# Fitting an antibody to a charged patch on a Leptospira protein

How does an antibody grip a surface where acidic and basic side chains sit close together among exposed backbone groups? Water already suits these groups, so a binder must replace the interactions it displaces. The surface here belongs to a DUF167 domain-containing protein from Leptospira, and the binder is an antibody Fv.

The target sequence, possibly one domain of the protein: MKISIKVKANQKVQGLTFTSETECIAKLKSLPIKGKANQELVGLLAEHFGVTKKDIQIISGQLSNLKTVEILNLD

The starting design: VH: QVQLVQSGAEVKKPGASVKVSCKASGYTFTSRIIHWVRQAPGQGLEWMGWIDTYDGDTNYAQKVQGRVTMTADTSTSTAYMDLRSLRSDDTAVYYCARGFRRRSMNVWGQGTTVTVSS VL: DIVMTQTPLSLSVTPGQPASISCKSSQSLLYSKGGIFLYWYLQKPGQPPQLLIYEVSIRDSGVPDRFSGSGSGTDFTLKISRVEAEDVGIYYCMQASQSPSTFGQGTKVEIK

The predicted pose of the binder on its target:
């Protein structure tokens, strides 16, 4: 399953808000440094989908606040 | 077929610890989080926490925070829940359950009865 | 924590008759547009819980169509259109909209 994510980094409150089944706004506490924000995002998505972080892949937008993420092994 | 098989029943005294095992088969162990849920006699279900079996990250319910440790051994496809400083109100059936979409649980172990009595 | 309250706590049903179980949350579960994370589990006698309904109304694979879920906000309902002997057990609702996930106290369904 592929999800389009708009990332808002350096927020006081962490959270995922789905605007549709495949569209999400992710508020992250991490600074907008690629490695840290991406790690936090992957963790939030893993918890949400019940998969481990192994099955969360950022397939585009690694350096952008607009990302496409693939969730593997859903069912 | 997907299965979670748990260790056998335990009888403990107050102040002791218990470690319950949960062996997974029929799927890639490191692809799903494992939840732990308990059920006191004649009571409902209480969520205790989960573990990410890939990297060992955990999230514990506040009620058991500080007394519980959840671990995973990827070489044996086995999750563990260690509950310390046992009290009589820890008497319950302890279940492991495989994470499913949207923070649900779709495959459950058979349960492990832990009795804490003086 | 979100408290889930089920009514009734016990239900005695003549086979073939309908049953209805209410589940109310202490807070609205509508904060996510990606779905409402409200689930129904059945624990048959001597068995672990099994998933029946996910996201309010979607039956899990192999669940008969006599089971239906509905609701929104704070009020949710599980209906069994015609209760069969194999439907006996304890039914739990669960929310996973906020951590920690929390269960209702259960509704025991029996055949009379």
């Amino acid at each position: 399953m592929k999800i389009s994510i708009k990332v808002k980094a350096n927020q006081k409150v962490q959270g995922l808000t789905f605007t549709s089944e495949t569209e999400c706004i992710a508020k992250l506490k991490s600074l907008p440094i690629k490695g840290k924000a991406n790690q936090e995002l992957v963790g939030l998505l893993a918890e949400h989908f019940g998969v481990t972080k192994k099955d969360i892949q950022i397939i585009s937008g690694q350096l952008s606040n607009l990302k496409t993420v693939e969730i593997l092994n859903l069912d | 077929q997907v299965q979670l098989v748990q260790s056998g029943a335990e009888v403990k005294k107050p102040g002791a610890s218990v470690k319950v095992s949960c062996k997974a088969s029929g799927y890639t162990f490191t692809s799903r989080i494992i939840h732990w849920v308990r059920q006191a006699p004649g009571q409902g279900l209480e969520w205790m926490g989960w573990i990410d079996t890939y990297d060992g990250d955990t999230n514990y319910a506040q009620k058991v925070q500080g007394r519980v440790t959840m671990t995973a051994d990827t070489s044996t496809s086995t999750a563990y829940m260690d509950l310390r400083s046992l009290r009589s109100d820890d008497t319950a059936v302890y279940y492991c359950a495989r994470g499913f979409r949207r923070r649900s649980m779709n495959v459950w172990g058979q349960g492990t009865t832990v009795t804490v009595s003086s | 924590d979100i408290v889930m309250t089920q009514t009734p706590l016990s239900l005695s049903v003549t086979p073939g008759q309908p049953a209805s179980i209410s589940c109310k949350s202490s807070q609205s579960l509508l904060y996510s547009k990606g779905g409402i994370f409200l689930y129904w589990y059945l624990q048959k006698p001597g068995q672990p819980p099994q998933l029946l309904i996910y996201e309010v109304s979607i039956r899990d694979s192999g669940v008969p169509d006599r089971f239906s879920g509905s609701g929104s906000g704070t009020d949710f309902t599980l209906k069994i259109s015609r209760v069969e002997a194999e439907d006996v057990g304890i039914y739990y609702c669960m929310q996973a909209s906020q951590s920690p996930s929390t269960f209702g106290q259960g509704t025991k369904v029996e055949i009379k």

Every structure and outcome below comes from computational prediction and assessment of the interface, not from measurement. Numbering runs sequentially along each chain. Binder residues are marked VH or VL, and unmarked residues belong to the target. Each variant is made from, and compared with, the best design so far.

## VH Arg101 to Lys and VH Arg103 to Leu

VH Arg101 forms a salt bridge with Asp75, while VH Arg103 forms one with Glu47 and contacts His48. Can lysine and leucine stand in?

Computed binding goes down, and the starting design stays. The variant has no reliable predicted pose. Leucine cannot pair with Glu47, which may contribute, but neither swap is tested alone.

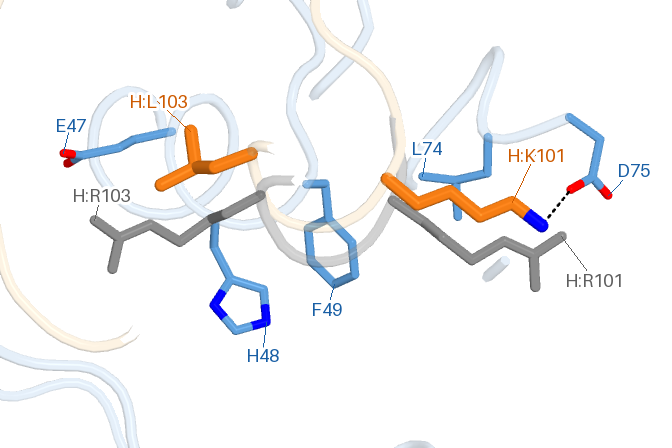
VH Arg101 to Lys and VH Arg103 to Leu, with old side chains gray, new ones orange and target residues, including Glu47, His48 and Asp75, blue. Only one of the repeated predictions is pictured each time, with dashes for its possible hydrogen bonds; a bond that most other predictions lack is treated as absent in the text.

## VH Ile33 to Tyr and VH Met105 to Arg

VH Ile33 rests against Gly50 and Thr52, sharing a backbone hydrogen bond with Gly50, while VH Met105 has no steady target contact. What do tyrosine and arginine do here?

Computed binding goes up, and both swaps carry forward. VH Tyr33 lies against Glu47, Val51 and Thr52, and VH Arg101 takes over the Glu47 salt bridge from VH Arg103. The ring's broader reach is a plausible cause, although VH Arg105, also without steady contact, could act indirectly.

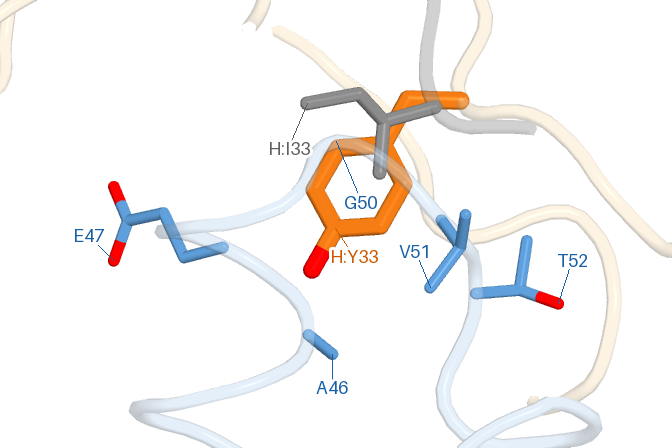
VH Ile33 to Tyr beside Glu47, Gly50, Val51 and Thr52.

## VH Asp57 to Leu and VL Tyr31 to Val

What if leucine replaces VH Asp57, which pairs with Lys53, and valine replaces VL Tyr31, which leans on His48?

Computed binding goes down. Each new residue only grazes its partner, so the lost salt bridge, the lost ring contact or both may be responsible.

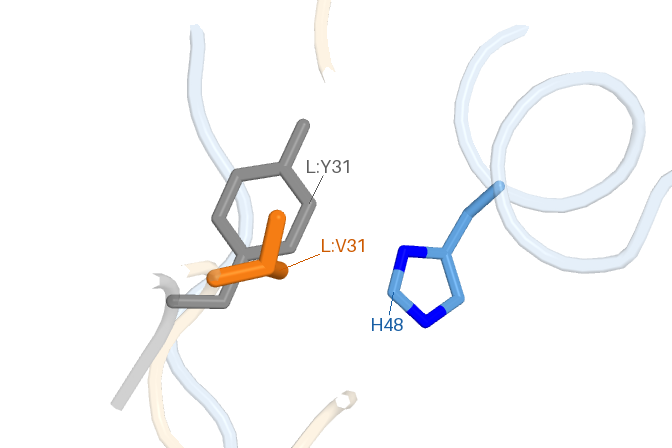
VL Tyr31 to Val beside His48.

## VH Ser31 to Tyr and VH Arg32 to His

VH Ser31 shares a backbone hydrogen bond with Thr52, and VH Arg32 bonds to the Asn73 backbone and pairs with Asp75. How do two rings fare instead?

Computed binding goes down sharply, and the complex cannot be modelled with confidence. Histidine may lack the necessary reach and charge, or tyrosine may crowd the loop.

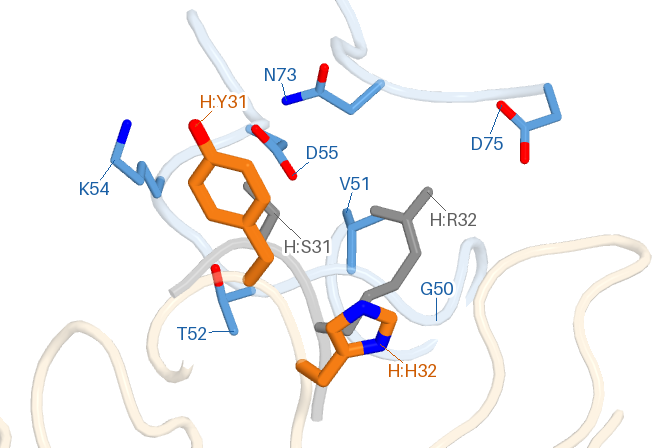
VH Ser31 to Tyr and VH Arg32 to His near Thr52, Asn73 and Asp75.

## VH Tyr33 to Val and VL Phe37 to Ser

VH Tyr33 covers Glu47, Val51 and Thr52, and VL Phe37 meets His48. Will the smaller valine and serine serve?

Computed binding goes down a long way, leaving the pose uncertain. Removing both rings probably sacrifices packing, though their separate shares are unknown.

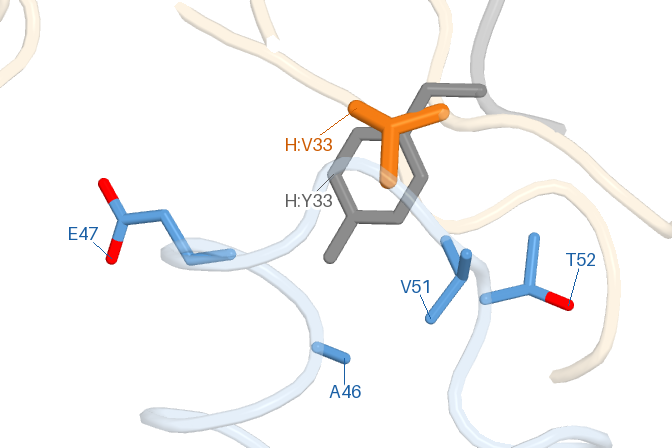
VH Tyr33 to Val near Glu47, Val51 and Thr52.

## VH Asp52 to Ser and VH Tyr54 to Val

VH Asp52 touches Thr52 and engages both the backbone and charge of Lys53, while VH Tyr54 spans Thr52, Lys53 and Lys54. What happens with serine and valine?

Computed binding goes down steeply, and no dependable pose emerges. The likely cost is a looser hold on this target loop, through lost charge, lost surface or both.

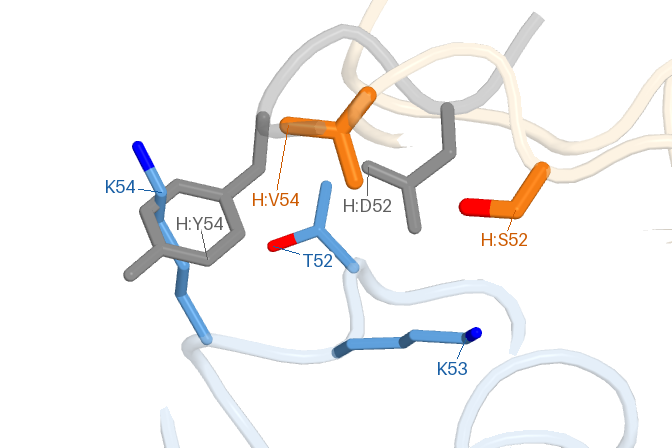
VH Asp52 to Ser and VH Tyr54 to Val beside Thr52, Lys53 and Lys54.

## VH Asp52 to Asn and VL Lys33 to Asn

Can asparagine replace both VH Asp52, paired with Lys53, and VL Lys33, which touches Phe18 and shares a backbone hydrogen bond with it?

Computed binding goes down greatly, with no trustworthy placement of the antibody. Asparagine keeps aspartate's size without its charge, which suggests the salt bridge matters, but the VL swap could also contribute.

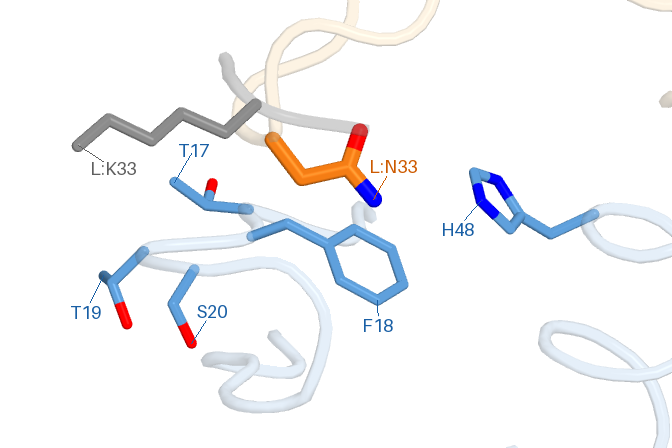
VL Lys33 to Asn near Phe18 and Thr19, with the variant laid onto the earlier design's pose.

## VH Ser31 to Ala

VH Ser31 bonds to Thr52 backbone to backbone. What does trimming it to alanine do?

Computed binding is essentially unchanged, and serine stays. The backbone bond survives, and VH Arg102 gains a salt bridge with Glu21. The hydroxyl appears dispensable in this design.

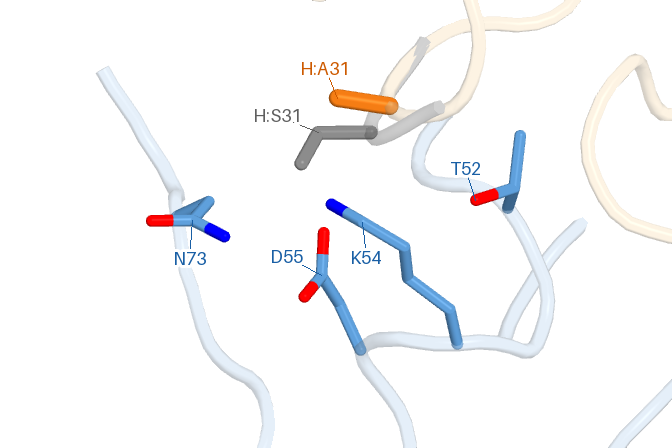
VH Ser31 to Ala near Thr52 and Lys54.

## VH Tyr54 to Met and VH Arg101 to Leu

VH Tyr54 lies along Thr52 to Lys54, and VH Arg101 holds Glu47 and touches Gly50. How do methionine and leucine compare?

Computed binding goes down heavily, and the prediction settles on no clear pose. These nonpolar chains presumably cannot reproduce the flat ring, the arginine's polar bonds or both.

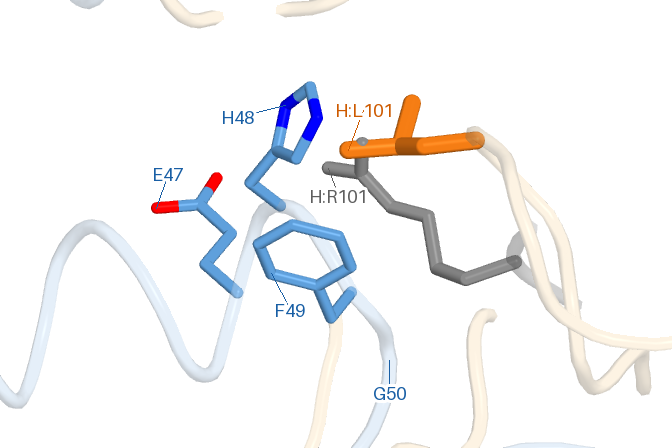
VH Arg101 to Leu near Glu47, His48 and Gly50.

## VH Arg102 to Asn and VL Ser99 to Lys

VH Arg102 rests on Phe49, and VL Ser99 just brushes Glu47. What follows when they become asparagine and lysine?

Computed binding goes up, making this the best design so far. VL Lys99 lies against Glu47 and forms a salt bridge, while VH Asn102 only skims Phe49 and Gly50. Elsewhere, VH Thr30 gains a hydrogen bond to Lys54. The new charge pair is a likely explanation, though neither swap is isolated.

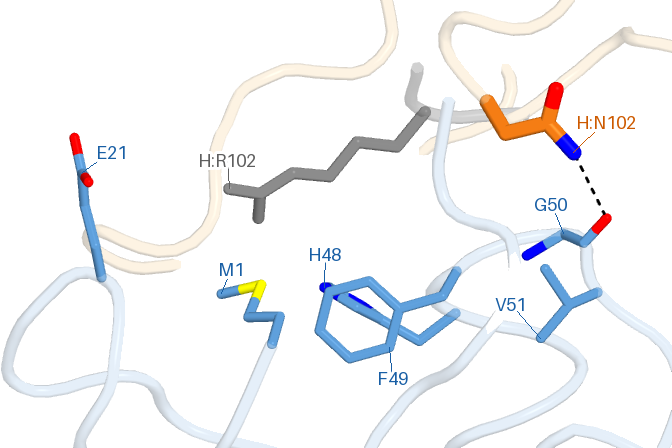
VH Arg102 to Asn near Glu21, Phe49 and Gly50.

## VH Tyr54 to Asp

VH Tyr54 contacts Thr52, Lys53 and Lys54. How does aspartate fare beside those lysines?

Computed binding goes down by a wide margin. VH Asp54 touches Thr52 and Lys54, but loses Lys53 and forms no salt bridge. Lysine has a long hydrocarbon stem, and at this position a ring against it seems worth more than a nearby opposite charge.

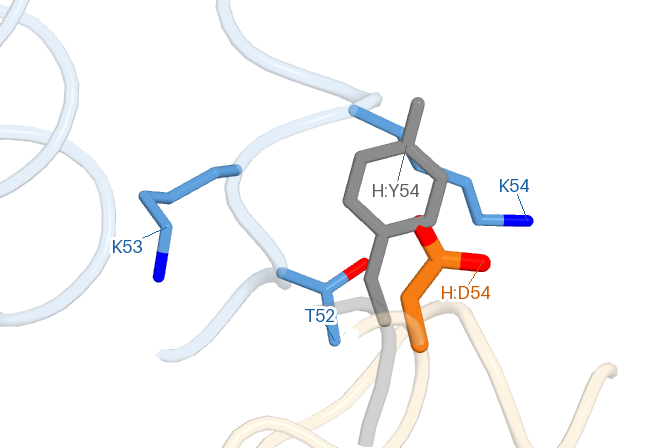
VH Tyr54 to Asp beside Thr52, Lys53 and Lys54.

## VH Arg101 to His and VL Ser32 to Thr

VH Arg101 now leans on His48, while VL Ser32 touches Thr17 and Phe18 and bonds to the latter's backbone. Do histidine and threonine fit?

Computed binding goes down. VH His101 contacts His48 and Phe49, but VL Thr32 loses the hydrogen bond and most contact. Its extra methyl may disturb a close fit, and losing the arginine's charge may also count.

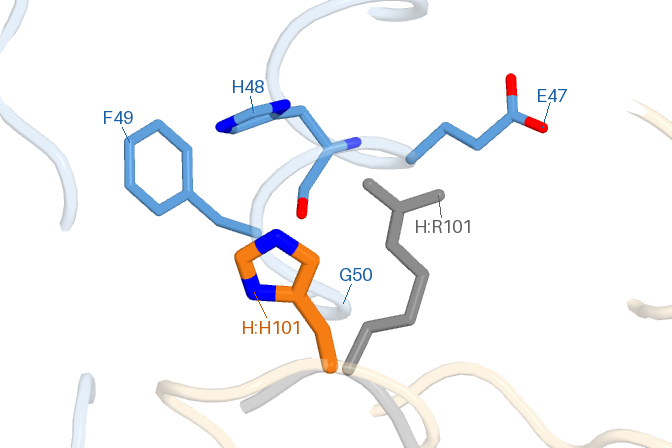
VH Arg101 to His near Glu47, His48 and Phe49.

## VL Ser101 to Tyr

VL Ser101 makes no lasting contact with the target. Does tyrosine change anything?

Computed binding goes up, and the swap is kept. VL Tyr101 forms a hydrogen bond with Glu47, although VH Thr30 loses its bond to Lys54. The ring probably carries a hydroxyl across a gap that serine cannot span.

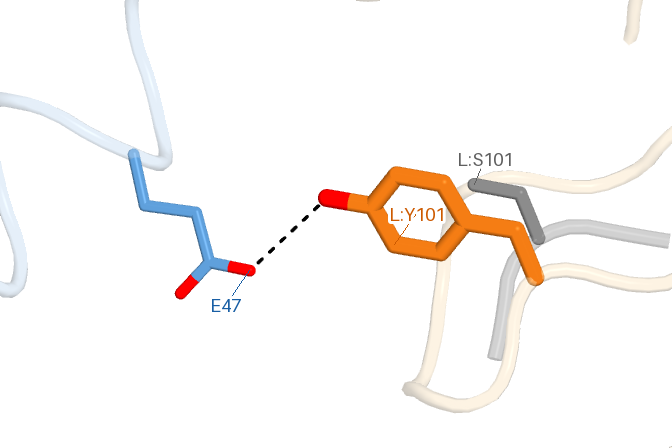
VL Ser101 to Tyr beside Glu47.

## VH Asp55 to Pro

VH Asp55 sits against Lys53 in a salt bridge. What does proline do here?

Computed binding goes down markedly, and the pose becomes unreliable. Proline removes the charge and restricts the backbone, either of which could unsettle CDR-H2.

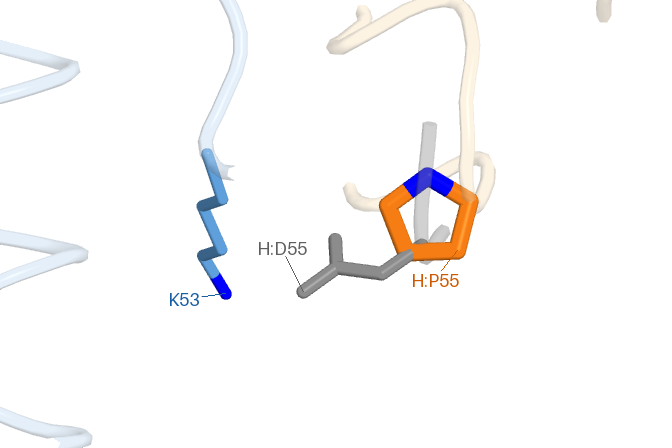
VH Asp55 to Pro beside Lys53.

## VH Thr30 to Gln and VH Trp50 to Lys

VH Thr30 bonds through its backbone to Thr52, and VH Trp50 both touches and hydrogen-bonds to Glu47. What comes of glutamine and lysine?

Computed binding goes down. VH Gln30 keeps the backbone bond and VH Lys50 pairs with Glu47, but VH Asp52 loses its salt bridge with Lys53. The new charge pair may not repay that loss and the missing ring.

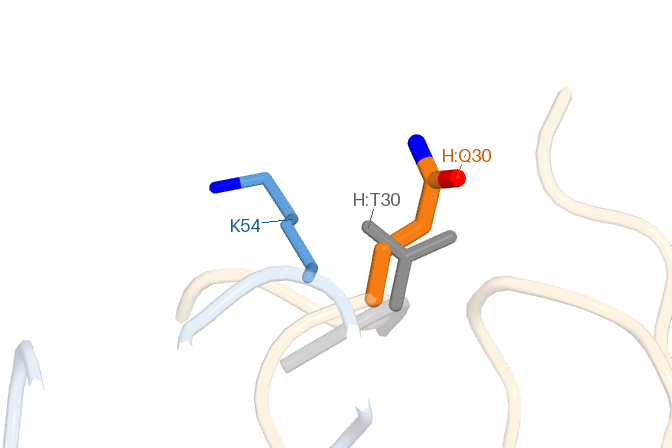
VH Thr30 to Gln beside Lys54.

## VH Tyr54 to Glu and VL Ser32 to Leu

What if glutamate replaces VH Tyr54 along Thr52 to Lys54, and leucine replaces VL Ser32, which bonds to the Phe18 backbone?

Computed binding goes down sharply. VH Glu54 retains only Lys54, VL Leu32 merely grazes Thr17, and VH Tyr33 lets go of Glu47. Lost ring packing would fit the aspartate result, with the missing serine bond perhaps adding to it.

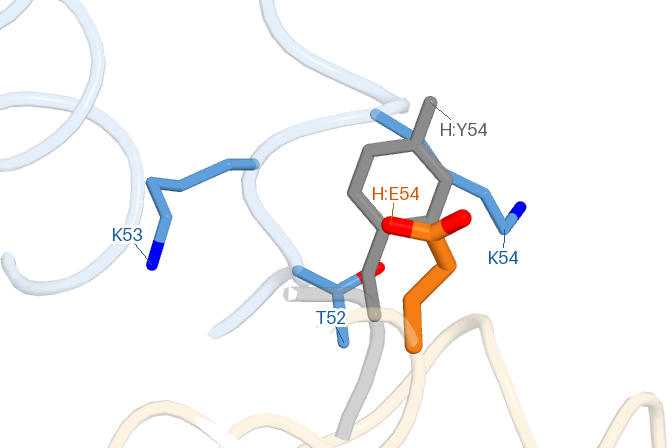
VH Tyr54 to Glu beside Thr52, Lys53 and Lys54.

## VH Tyr54 to Trp and VH Asn102 to Phe

VH Tyr54 covers Thr52 to Lys54, while VH Asn102 now touches Gly50 and bonds to the Leu74 backbone. How do the larger tryptophan and phenylalanine fare?

Computed binding holds about level, so neither swap is kept. VH Trp54 preserves the tyrosine's contacts, suggesting that another aromatic ring can serve. VH Phe102 meets Met1, Phe49 and Leu74, perhaps trading a hydrogen bond for packing of similar worth.

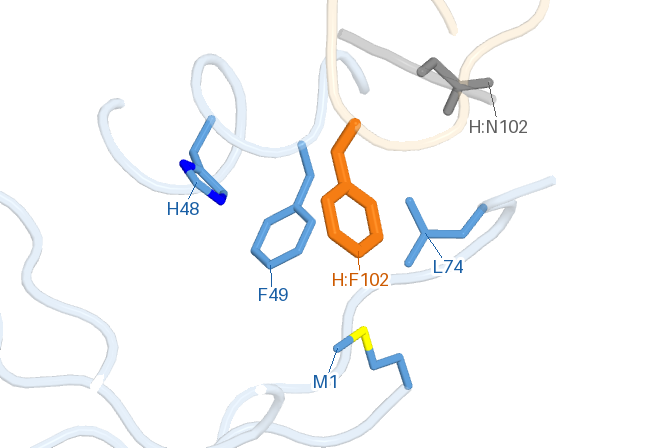
VH Asn102 to Phe near Met1, Phe49 and Leu74, with the old binder laid onto the new pose.

## VH Thr30 to Arg and VH Arg32 to Asn

The VH Thr30 backbone bonds to Thr52, and VH Arg32 reaches the Asn73 backbone. Can arginine and asparagine take their places?

Computed binding goes down steeply, with no credible pose to inspect. Both variants that shorten VH Arg32 fare badly, hinting that its reach or charge matters, but each includes another swap.

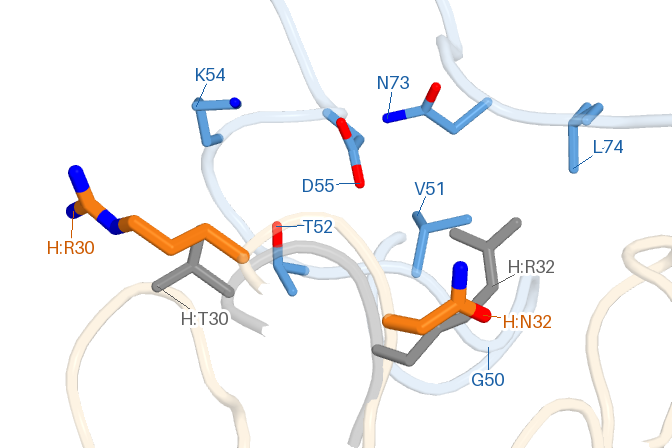
VH Thr30 to Arg and VH Arg32 to Asn near Thr52, Lys54 and Asn73.

## Which design ranks highest?

The overall best combines VH Ile33 to Tyr, VH Arg102 to Asn, VH Met105 to Arg, VL Ser99 to Lys and VL Ser101 to Tyr. Its computed binding is far above the starting design's, and its interface is predicted with confidence.

Its sequence: VH: QVQLVQSGAEVKKPGASVKVSCKASGYTFTSRYIHWVRQAPGQGLEWMGWIDTYDGDTNYAQKVQGRVTMTADTSTSTAYMDLRSLRSDDTAVYYCARGFRNRSRNVWGQGTTVTVSS VL: DIVMTQTPLSLSVTPGQPASISCKSSQSLLYSKGGIFLYWYLQKPGQPPQLLIYEVSIRDSGVPDRFSGSGSGTDFTLKISRVEAEDVGIYYCMQASQKPYTFGQGTKVEIK

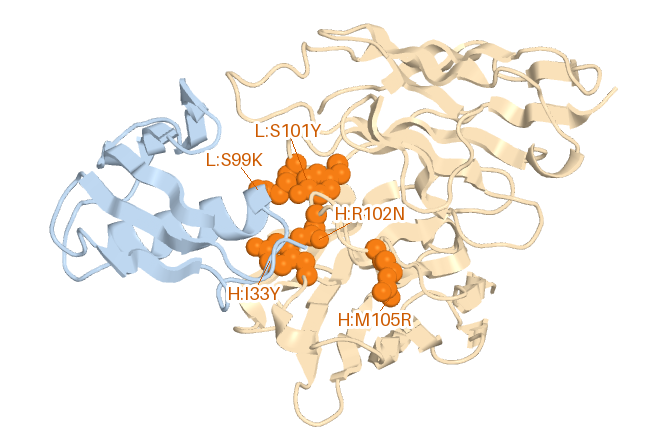
The whole final complex, with the target pale blue, the binder pale orange and side chains that differ from the start as orange spheres.

## What does this target want from a binder?

Along Thr52 to Lys54, the predictions favor an aromatic ring at VH position 54, with VH Asp52, VH Asp55 and VH Asp57 gathered around Lys53. Around Glu47, they favor packing and hydrogen bonds from VH Tyr33 and VH Trp50, a positive charge from VL Lys99 and a far-reaching hydroxyl from VL Tyr101. VH Arg101 and VL Phe37 cover neighboring His48.

Target backbone supplies further anchors: Asn73 for the long VH Arg32, Thr52 for the small VH Ser31, where alanine also serves, and Phe18 for VL Ser32 and VL Lys33.

The predictions disfavor replacing interface rings with aliphatic or charged side chains, neutralizing the acids around Lys53, shortening VH Arg32 or VH Arg101, and putting proline at VH position 55. Many of these preferences rest on paired swaps, so the clearest evidence is at VH positions 31, 54 and 55 and VL position 101, each of which is changed alone.